# Reading a nanobody interface on a DUF3768 domain

The nanobody in this series covered a mostly helical surface of a DUF3768 domain-containing protein from Flavobacteriaceae. One helix presented a strip of aromatic and aliphatic side chains with polar residues at either end, and a neighbouring stretch added an exposed methionine and several charges. Every structure and outcome here was computed by a model, and none was measured.

Target sequence: MNYNTKLLAEQNDMFRKHIGMLEADTIEVKGKYCMTQGVANLTNFQKLDTLIKLWEYNDFSVEEDVYNEHSFGRITLDENKQDILWKIDYFDTNYEYGSEDPSNLNITRRVLTVMLPSEY

Starting nanobody: QVQLVESGGGLVQAGGSLRLSCAASGFTIPGLDMAWFRRAPGKEREFVAAIEGGEGDTFYTDSVKGRFTISRDHAKNTVSLQMNSLRPEDTAVYYCATIYVASHSAYWGQGTRVTVSA

Modelled complex:
């Protein structure tokens, strides 16, 4: 793993692990968390299961995380075996265009989207 | 105003037990998902246990399954973490939090320190 990829993975892990939380130490890696309508329609139990699996996600050997920057993953809910996808996209500070340097937190904003596979 | 206060931390030998408590004010716990997190020195905060609002289903990180039990007392408006068979690697500051799903903010307590000596 080269330096930029390792830094991105650390930044992305920090961002993902704070979904559903507010605290001062999330200020450094700025962004938004989004749930699609399919995820929003899940039960409270299923949503909590989703958050926990996002917080604990460590299966980055999967094919979908091609560059090993920890920006994509697939989880399976315990209750109904529903697959959930998540991904992180990098934007400029206005959320209009892609970031020119994703590891530069001064110019980058992340969007983590949690979605059903049918919504990908 | 929502406030969470943790208590029950301390120094204990490996193999021992502690019971942490989290008291809530400004809101009623029974309708909310609640969690315990911990932060060891030099490490990132990690999830420990959660209890689902309403029916009270529980979730645990793998390293504490079978040793820790999260529970809720609706009458006292508290959430507790019973920690058995403690190990030195359980040494951390433990935090109680509400869990935010979608549009609500999570709240955190100040933490309670647990030290497990070999």
């Amino acid at each position: 793993m080269n330096y930029n990829t390792k830094l991105l993975a650390e930044q992305n892990d920090m961002f993902r692990k704070h979904i559903g939380m507010l605290e001062a130490d999330t200020i450094e890696v700025k962004g938004k968390y989004c749930m699609t309508q399919g995820v929003a329609n899940l039960t409270n139990f299923q949503k909590l299961d989703t958050l926990i699996k996002l917080w604990e996600y460590n299966d980055f050997s999967v094919e979908e995380d091609v560059y090993n920057e920890h920006s994509f993953g697939r989880i399976t809910l315990d209750e109904n075996k529903q697959d959930i996808l998540w991904k992180i996209d990098y934007f400029d500070t206005n959320y209009e265009y892609g970031s020119e340097d994703p590891s530069n937190l001064n110019i980058t904003r992340r969007v983590l989207t949690v979605m059903l596979p049918s919504e990908y | 105003q929502v406030q969470l206060v943790e208590s029950g931390g301390g120094l204990v030998q490996a193999g021992g037990s502690l019971r942490l408590s989290c008291a809530a004010s400004g809101f009623t716990i029974p309708g909310l998902d609640m969690a315990w997190f911990r932060r060891a020195p030099g490490k990132e905060r990690e999830f420990v246990a959660a209890i689902e609002g309403g029916e009270g289903d529980t979730f645990y990180t793998d390293s504490v399954k079978g040793r820790f039990t999260i529970s809720r007392d609706h009458a006292k408006n508290t959430v507790s973490l019973q920690m058995n068979s403690l190990r030195p690697e359980d040494t951390a500051v433990y935090y109680c939090a509400t869990i935010y799903v979608a549009s609500h903010s999570a709240y955190w307590g100040q933490g309670t320190r647990v030290t497990v000596s070999a």

Numbering is sequential along each chain, with no antibody scheme. Residues belong to the binder unless marked as the target's.

At the start, CDR2 lay against target F45 and L48, framework residues F37, F47 and W108 covered target M21, I52 and W55, and R39 and R45 formed salt bridges with target E23. Each variant was made from the baseline, meaning the best design up to that point, and compared with it.

## 1. F59P and A102T

The model rated this pair far less likely to bind. In CDR2, F59 had rested on target F45, L48, D49 and I52, while A102 in CDR3 had no steady partner. The variant could not be placed reliably on the target. Proline removes the aromatic ring and constrains the backbone, making F59P the natural suspect, but neither edit was isolated.

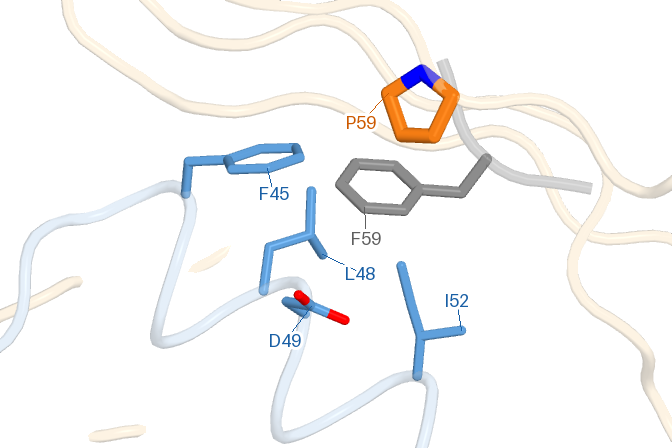
F59P beside target F45, L48, D49 and I52, with the old side chain in gray, the new one in orange and target residues in blue. Dashes in these pictures mark polar contacts in a single prediction; the text counts only contacts that most of the models share.

## 2. D33N

D33N made binding more likely in the model. This CDR1 residue hydrogen-bonded to target N44 and touched target L48 both before and after. Nearby, E52 gained a hydrogen bond to target N44, and V101 settled against target L48. A neutral amide may have let E52 approach without crowding two negative charges together. D33N entered the baseline.

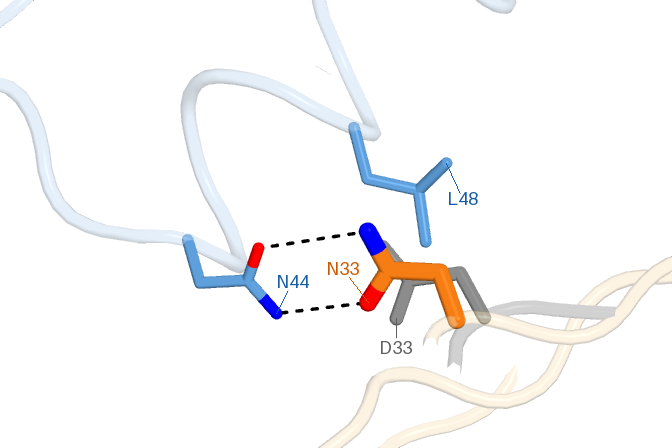
D33N with target N44 and L48.

## 3. G53R

With G53R, the nanobody was predicted to be less likely to bind. The CDR2 glycine had only grazed target N44, whereas arginine pressed against it. W108 gained contact with target E23, but E52 lost its hydrogen bond to target N44, suggesting that the added bulk disturbed this polar arrangement. The baseline kept G53.

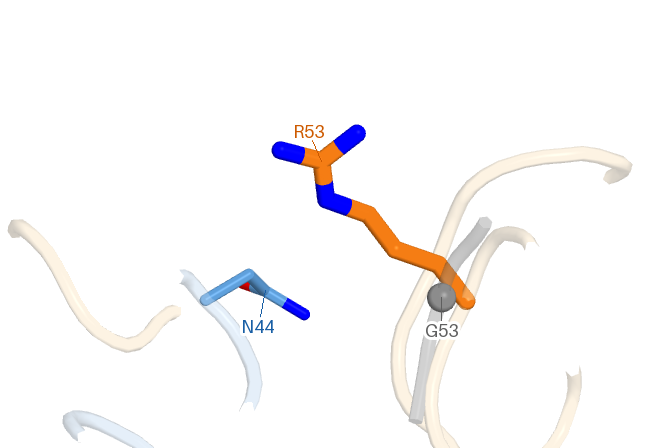
G53R next to target N44.

## 4. N33H and D57V

Together, N33H and D57V sharply lowered the modelled chance of binding. N33 had engaged target N44 and L48, and D57 in CDR2 had leaned on target F45. No dependable pose emerged to show what replaced those contacts. Histidine may have fitted poorly beside target N44, though the valine could also have contributed. Both edits were dropped.

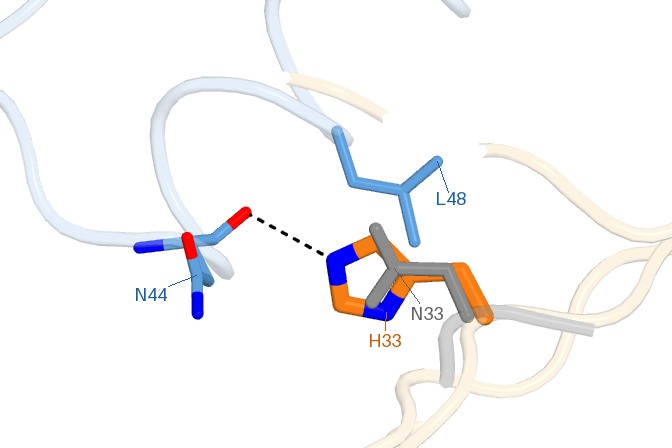
N33H with target N44 and L48.

## 5. H104Y

H104Y left the design far more likely to bind, by the model. The CDR3 histidine had made no lasting contact. Tyrosine nestled among target I19, Y33, C34, M35, L51 and V114, a largely hydrophobic pocket where strands met a helix and a loop. A larger, less polar ring probably suited burial there and gave CDR3 an anchor. H104Y joined D33N in the baseline.

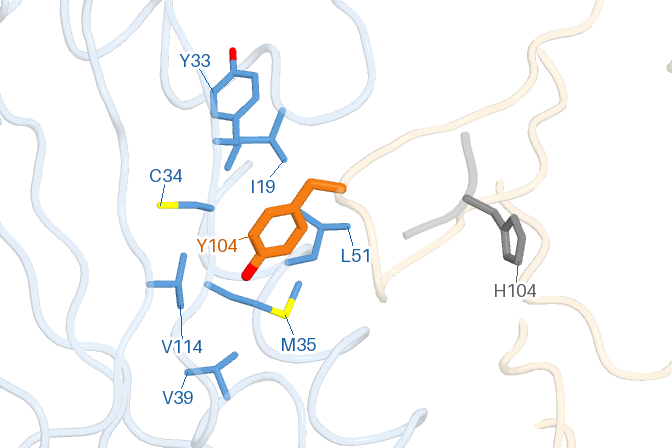
H104Y among target I19, Y33, C34, M35, L51 and V114, with the old binder laid onto the new pose.

## 6. V101F and A102Q

Predicted binding became much less likely with these two CDR3 edits. V101 had touched target K47 and L48, but phenylalanine kept only the lysine. A102 had brushed target M35, and glutamine found no stable partner. Y104 also lost target I19 and V114, so extra bulk in the loop may have partly unseated it. Either edit could have been responsible, and neither was kept.

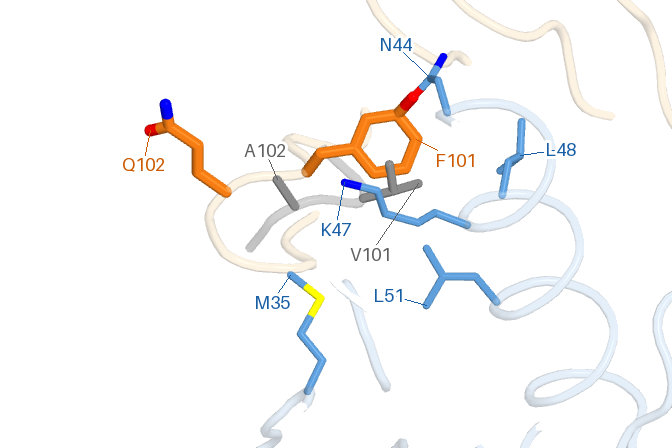
V101F and A102Q near target M35, N44, K47, L48 and L51.

## 7. Y104P

The model judged Y104P far less likely to bind. Proline retained target M35 and L51 and touched target G20, but gave up target I19, Y33, C34 and V114. Its small ring apparently could not fill the pocket, and new contacts from I99 to target L48 and Y107 to target L22 did not compensate. Tyrosine stayed.

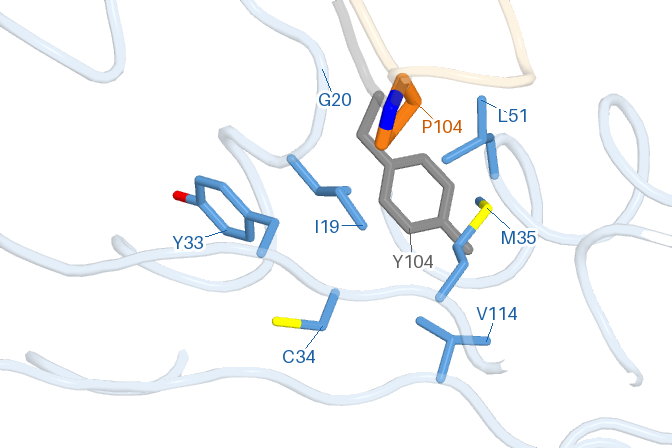
Y104P with target I19, G20, Y33, C34, M35, L51 and V114.

## 8. E52M

E52M caused a large fall in the computed likelihood of binding. Methionine in this CDR2 position still lay against target F45 and L48, but replaced the hydrogen bond to target N44 with simple packing. N33 lost its bond to that asparagine too, and Y104 slipped away from target Y33 and V114. Target N44 seemed to need polar partners despite its greasy surroundings. The baseline was unchanged.

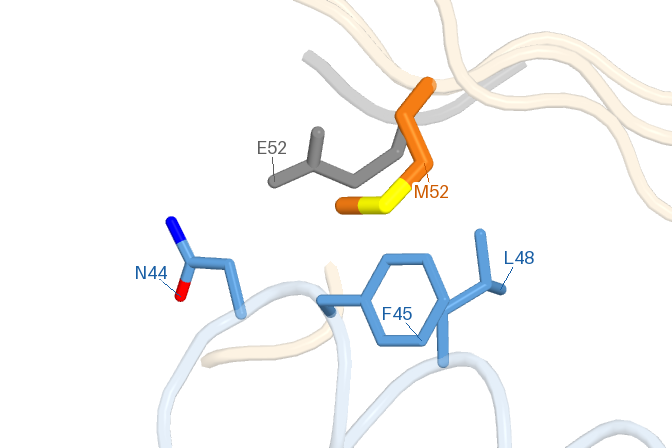
E52M beside target N44, F45 and L48.

## 9. G53P and Y104T

This combination was much less likely to bind, according to the model. Proline, like glycine, hardly reached target N44, while threonine held none of the tyrosine's pocket contacts. E52 traded its contact with target L48 for a hydrogen bond to the backbone of target F45. The vacated pocket was a plausible cause, although a stiffer CDR2 may have added to it. Neither edit carried forward.

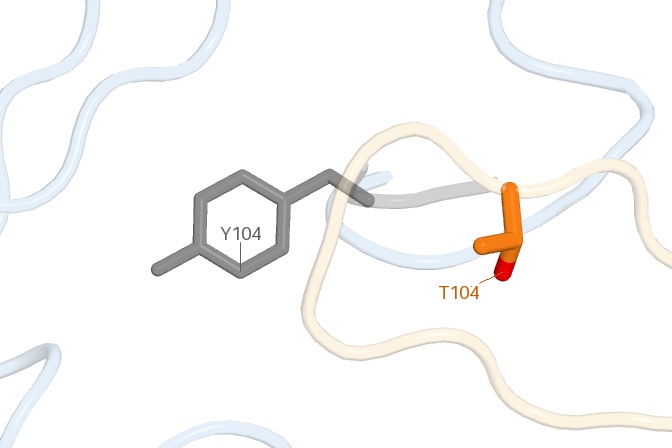
Y104T with the old binder laid onto the new pose and no target residue close enough to draw.

## 10. Y104F

Y104F left the predicted chance of binding about the same. Phenylalanine occupied the same pocket as tyrosine, against target I19, Y33, C34, M35, L51 and V114. That suggested the ring did most of the work and the hydroxyl added little. The baseline retained Y104.

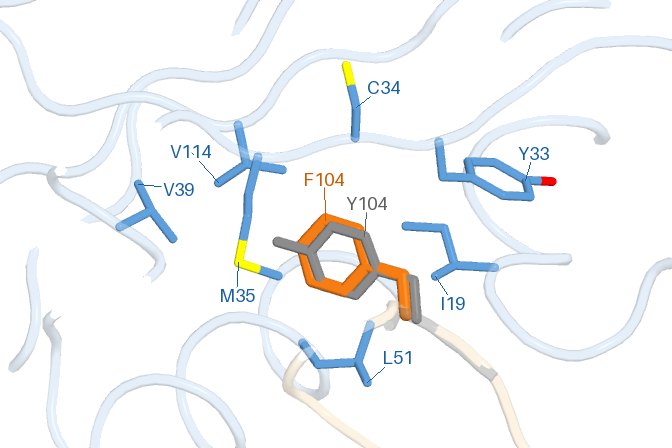
Y104F among target I19, Y33, C34, M35, L51 and V114.

## 11. F59M and S105T

By the model, F59M with S105T was far less likely to bind. Methionine kept target F45, L48 and D49 but missed target I52. In CDR3, threonine skimmed target G20 just as serine had. F37, F47 and E52 lost their packing on target M21, W55 and L48 respectively, although F47 gained a backbone hydrogen bond to target E56 and I99 reached target L48. The shifts hinted at poorer seating on the helix, without separating the edits. Both were discarded.

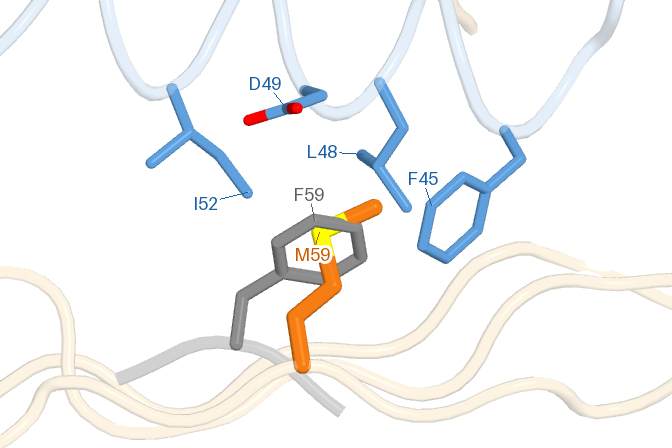
F59M with target F45, L48, D49 and I52.

## 12. F59M

On its own, F59M also made modelled binding much less likely, so the drop did not require S105T. This time methionine reached the same target residues as phenylalanine. F47, however, moved from target W55 to target E56, and I99 again met target L48. A flat, rigid ring may have supported this part of the interface in a way a flexible chain could not. F59 remained.

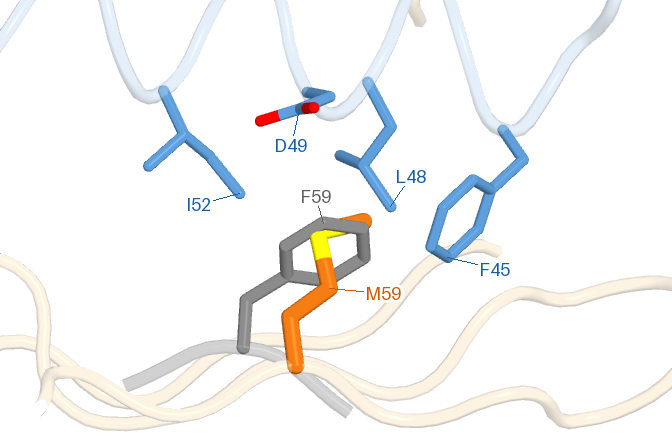
F59M as a single edit, against target F45, L48, D49 and I52.

## 13. D57W

The D57W variant was about as likely to bind as the baseline in the prediction. Tryptophan rested on target F45, as aspartate had, and added no other partner. Tolerance of such a different side chain suggested a permissive spot at the rim. The edit was not adopted.

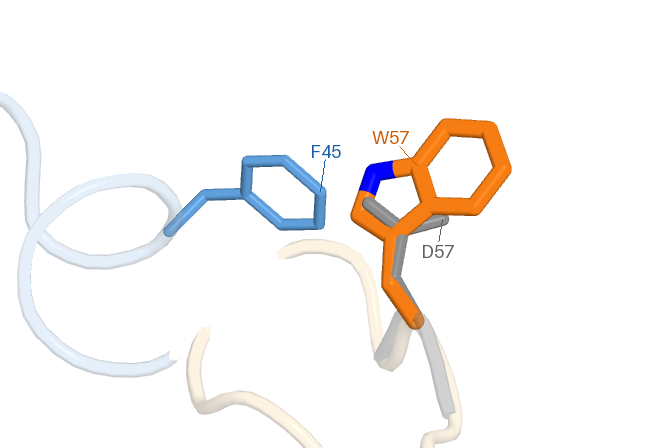
D57W next to target F45.

## 14. A102D and A106S

These CDR3 edits raised the modelled likelihood of binding. A102 had only brushed target M35, and aspartate now formed a salt bridge with target K47. A106 had grazed target G20, whereas serine hydrogen-bonded to that residue's backbone and bonded to target E23 through both side chain and backbone. R45 also gained contact with target A24. Each edit supplied a sensible polar partner, so the credit could not be divided. Both went into the baseline.

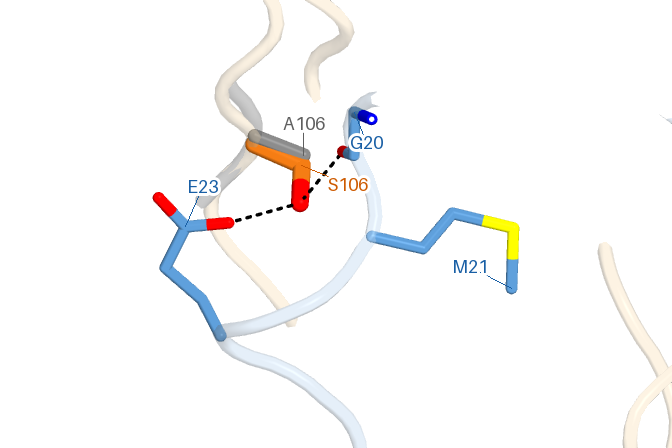
A106S with target G20, M21 and E23.

## 15. N33L

N33L was predicted to be far less likely to bind. Leucine kept target L48 and added target F45, but could not make the hydrogen bond to target N44, which V101 now touched. Farther away, R39 and R45 lost the salt bridges they made with target D25 in this baseline, and R45 left target A24. Because leucine is close to asparagine in size, the missing amide was the likely problem. N33 stayed.

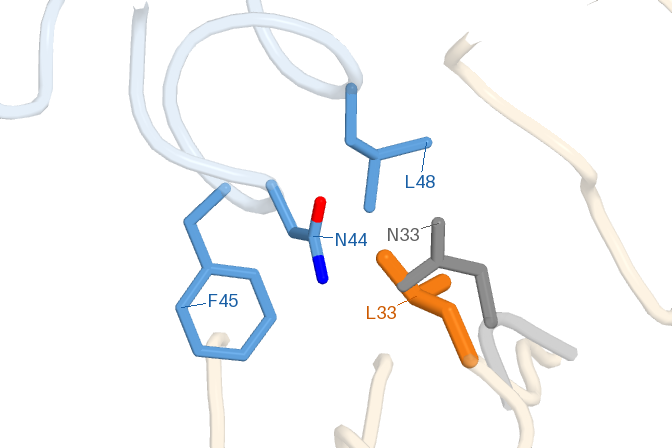
N33L beside target N44, F45 and L48.

## 16. V101F

The computed chance of binding fell steeply with V101F alone. Phenylalanine kept valine's contacts with target K47, L48 and L51 and added target M35 and N44, while E52 also packed against that asparagine. Yet R39 lost its salt bridge to target D25, and R45 came off target M21 and A24. The ring may have acted as a wedge, gaining local contact at the expense of the overall fit. Valine was retained.

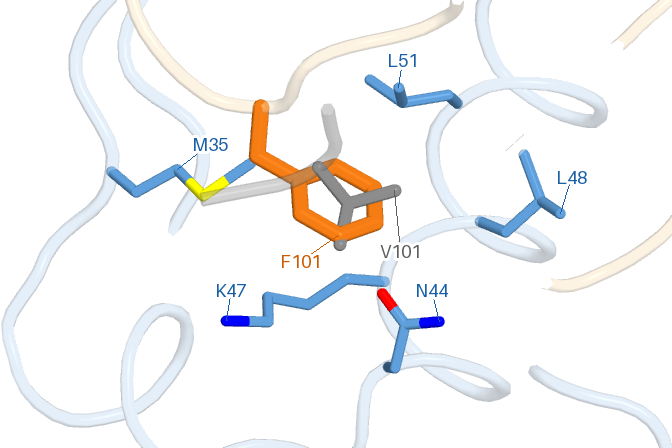
V101F among target M35, N44, K47, L48 and L51.

## 17. D57R and Y104F

The model saw little change in the likelihood of binding for this pair. Arginine stayed on target F45 and added a salt bridge to target E79. Phenylalanine held the pocket except for target V114, while E52 lost its bond to target N44 and its contact with target L48. The gains and losses may have cancelled, or each may have been minor. The baseline stood.

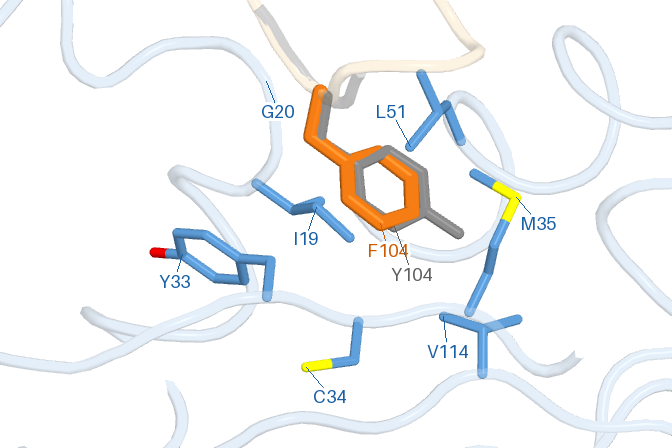
Y104F with target I19, G20, Y33, C34, M35, L51 and V114.

## 18. G53L and S106Q

Binding was far less likely with G53L and S106Q, by the model's estimate. Leucine pressed on target N44, which glycine had scarcely reached. Glutamine bonded to the backbone of target G20 and L22 and lay along target M21, but lost serine's bonds to target E23. Among other shifts, R39 switched from target D25 to target E23, and R45 left target M21 and A24. Either larger side chain could have displaced the binder, and neither was kept.

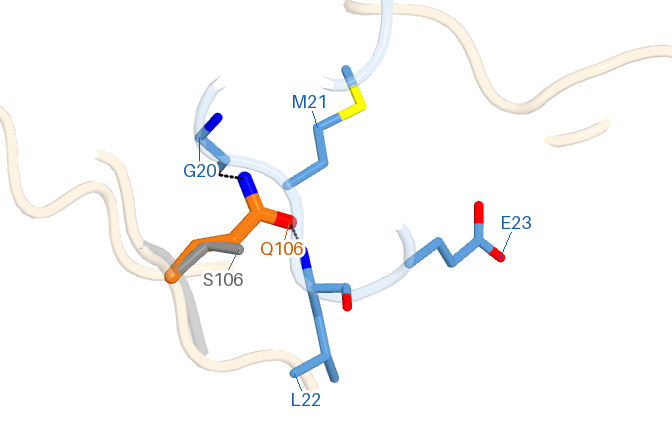
S106Q beside target G20, M21, L22 and E23.

## 19. E52D and Y104F

With E52D and Y104F, the predicted likelihood of binding held roughly level. The shorter aspartate only skimmed target N44, F45 and L48, without glutamate's hydrogen bond, and phenylalanine kept the pocket contacts apart from target V114. That hydrogen bond therefore looked dispensable, and the E52M result may have owed more to lost polarity or the disturbance of N33 and Y104. The baseline did not change.

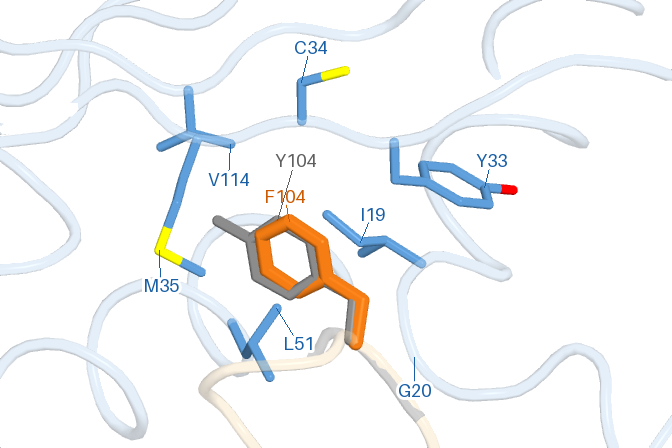
Y104F near target I19, G20, Y33, C34, M35, L51 and V114.

## The best design and what the target favored

Variant 14 ranked best overall, carrying D33N, A102D, H104Y and A106S. The model placed it confidently and rated it far more likely to bind than the start.

Final sequence: QVQLVESGGGLVQAGGSLRLSCAASGFTIPGLNMAWFRRAPGKEREFVAAIEGGEGDTFYTDSVKGRFTISRDHAKNTVSLQMNSLRPEDTAVYYCATIYVDSYSSYWGQGTRVTVSA

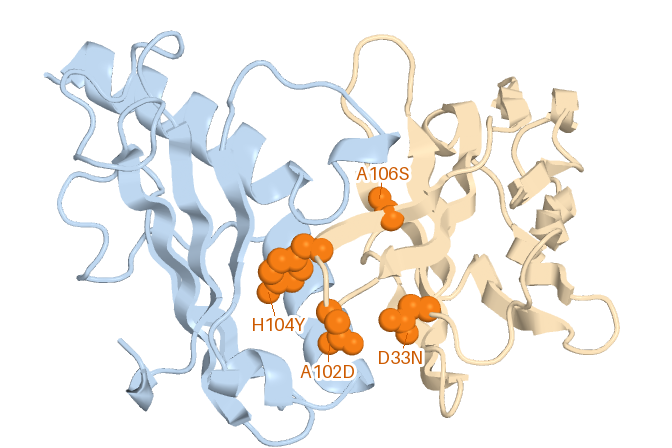
The final complex, with the target in pale blue, the binder in pale orange and side chains that differ from the start as orange spheres.

The predictions favored two aromatic anchors: tyrosine or phenylalanine at 104, in the pocket around target M35 and L51, and phenylalanine at 59, across the helix near target L48. Framework residues F37, F47 and W108 covered the patch around target M21 and W55, and R39 and R45 paired with target D25, though none of these was varied.

Around the anchors, the model preferred asparagine at 33 facing target N44, an acidic residue at 52, glycine at 53 and a compact valine at 101. It also favored D102 and S106 as a pair, the first facing target K47 and the second target G20 and E23. Position 57 accepted very different side chains.

The predictions argued against non-aromatic replacements at 59 or 104, hydrophobic ones at 33 or 52, and added bulk at 53 or 101, even where the larger residue touched more of the target.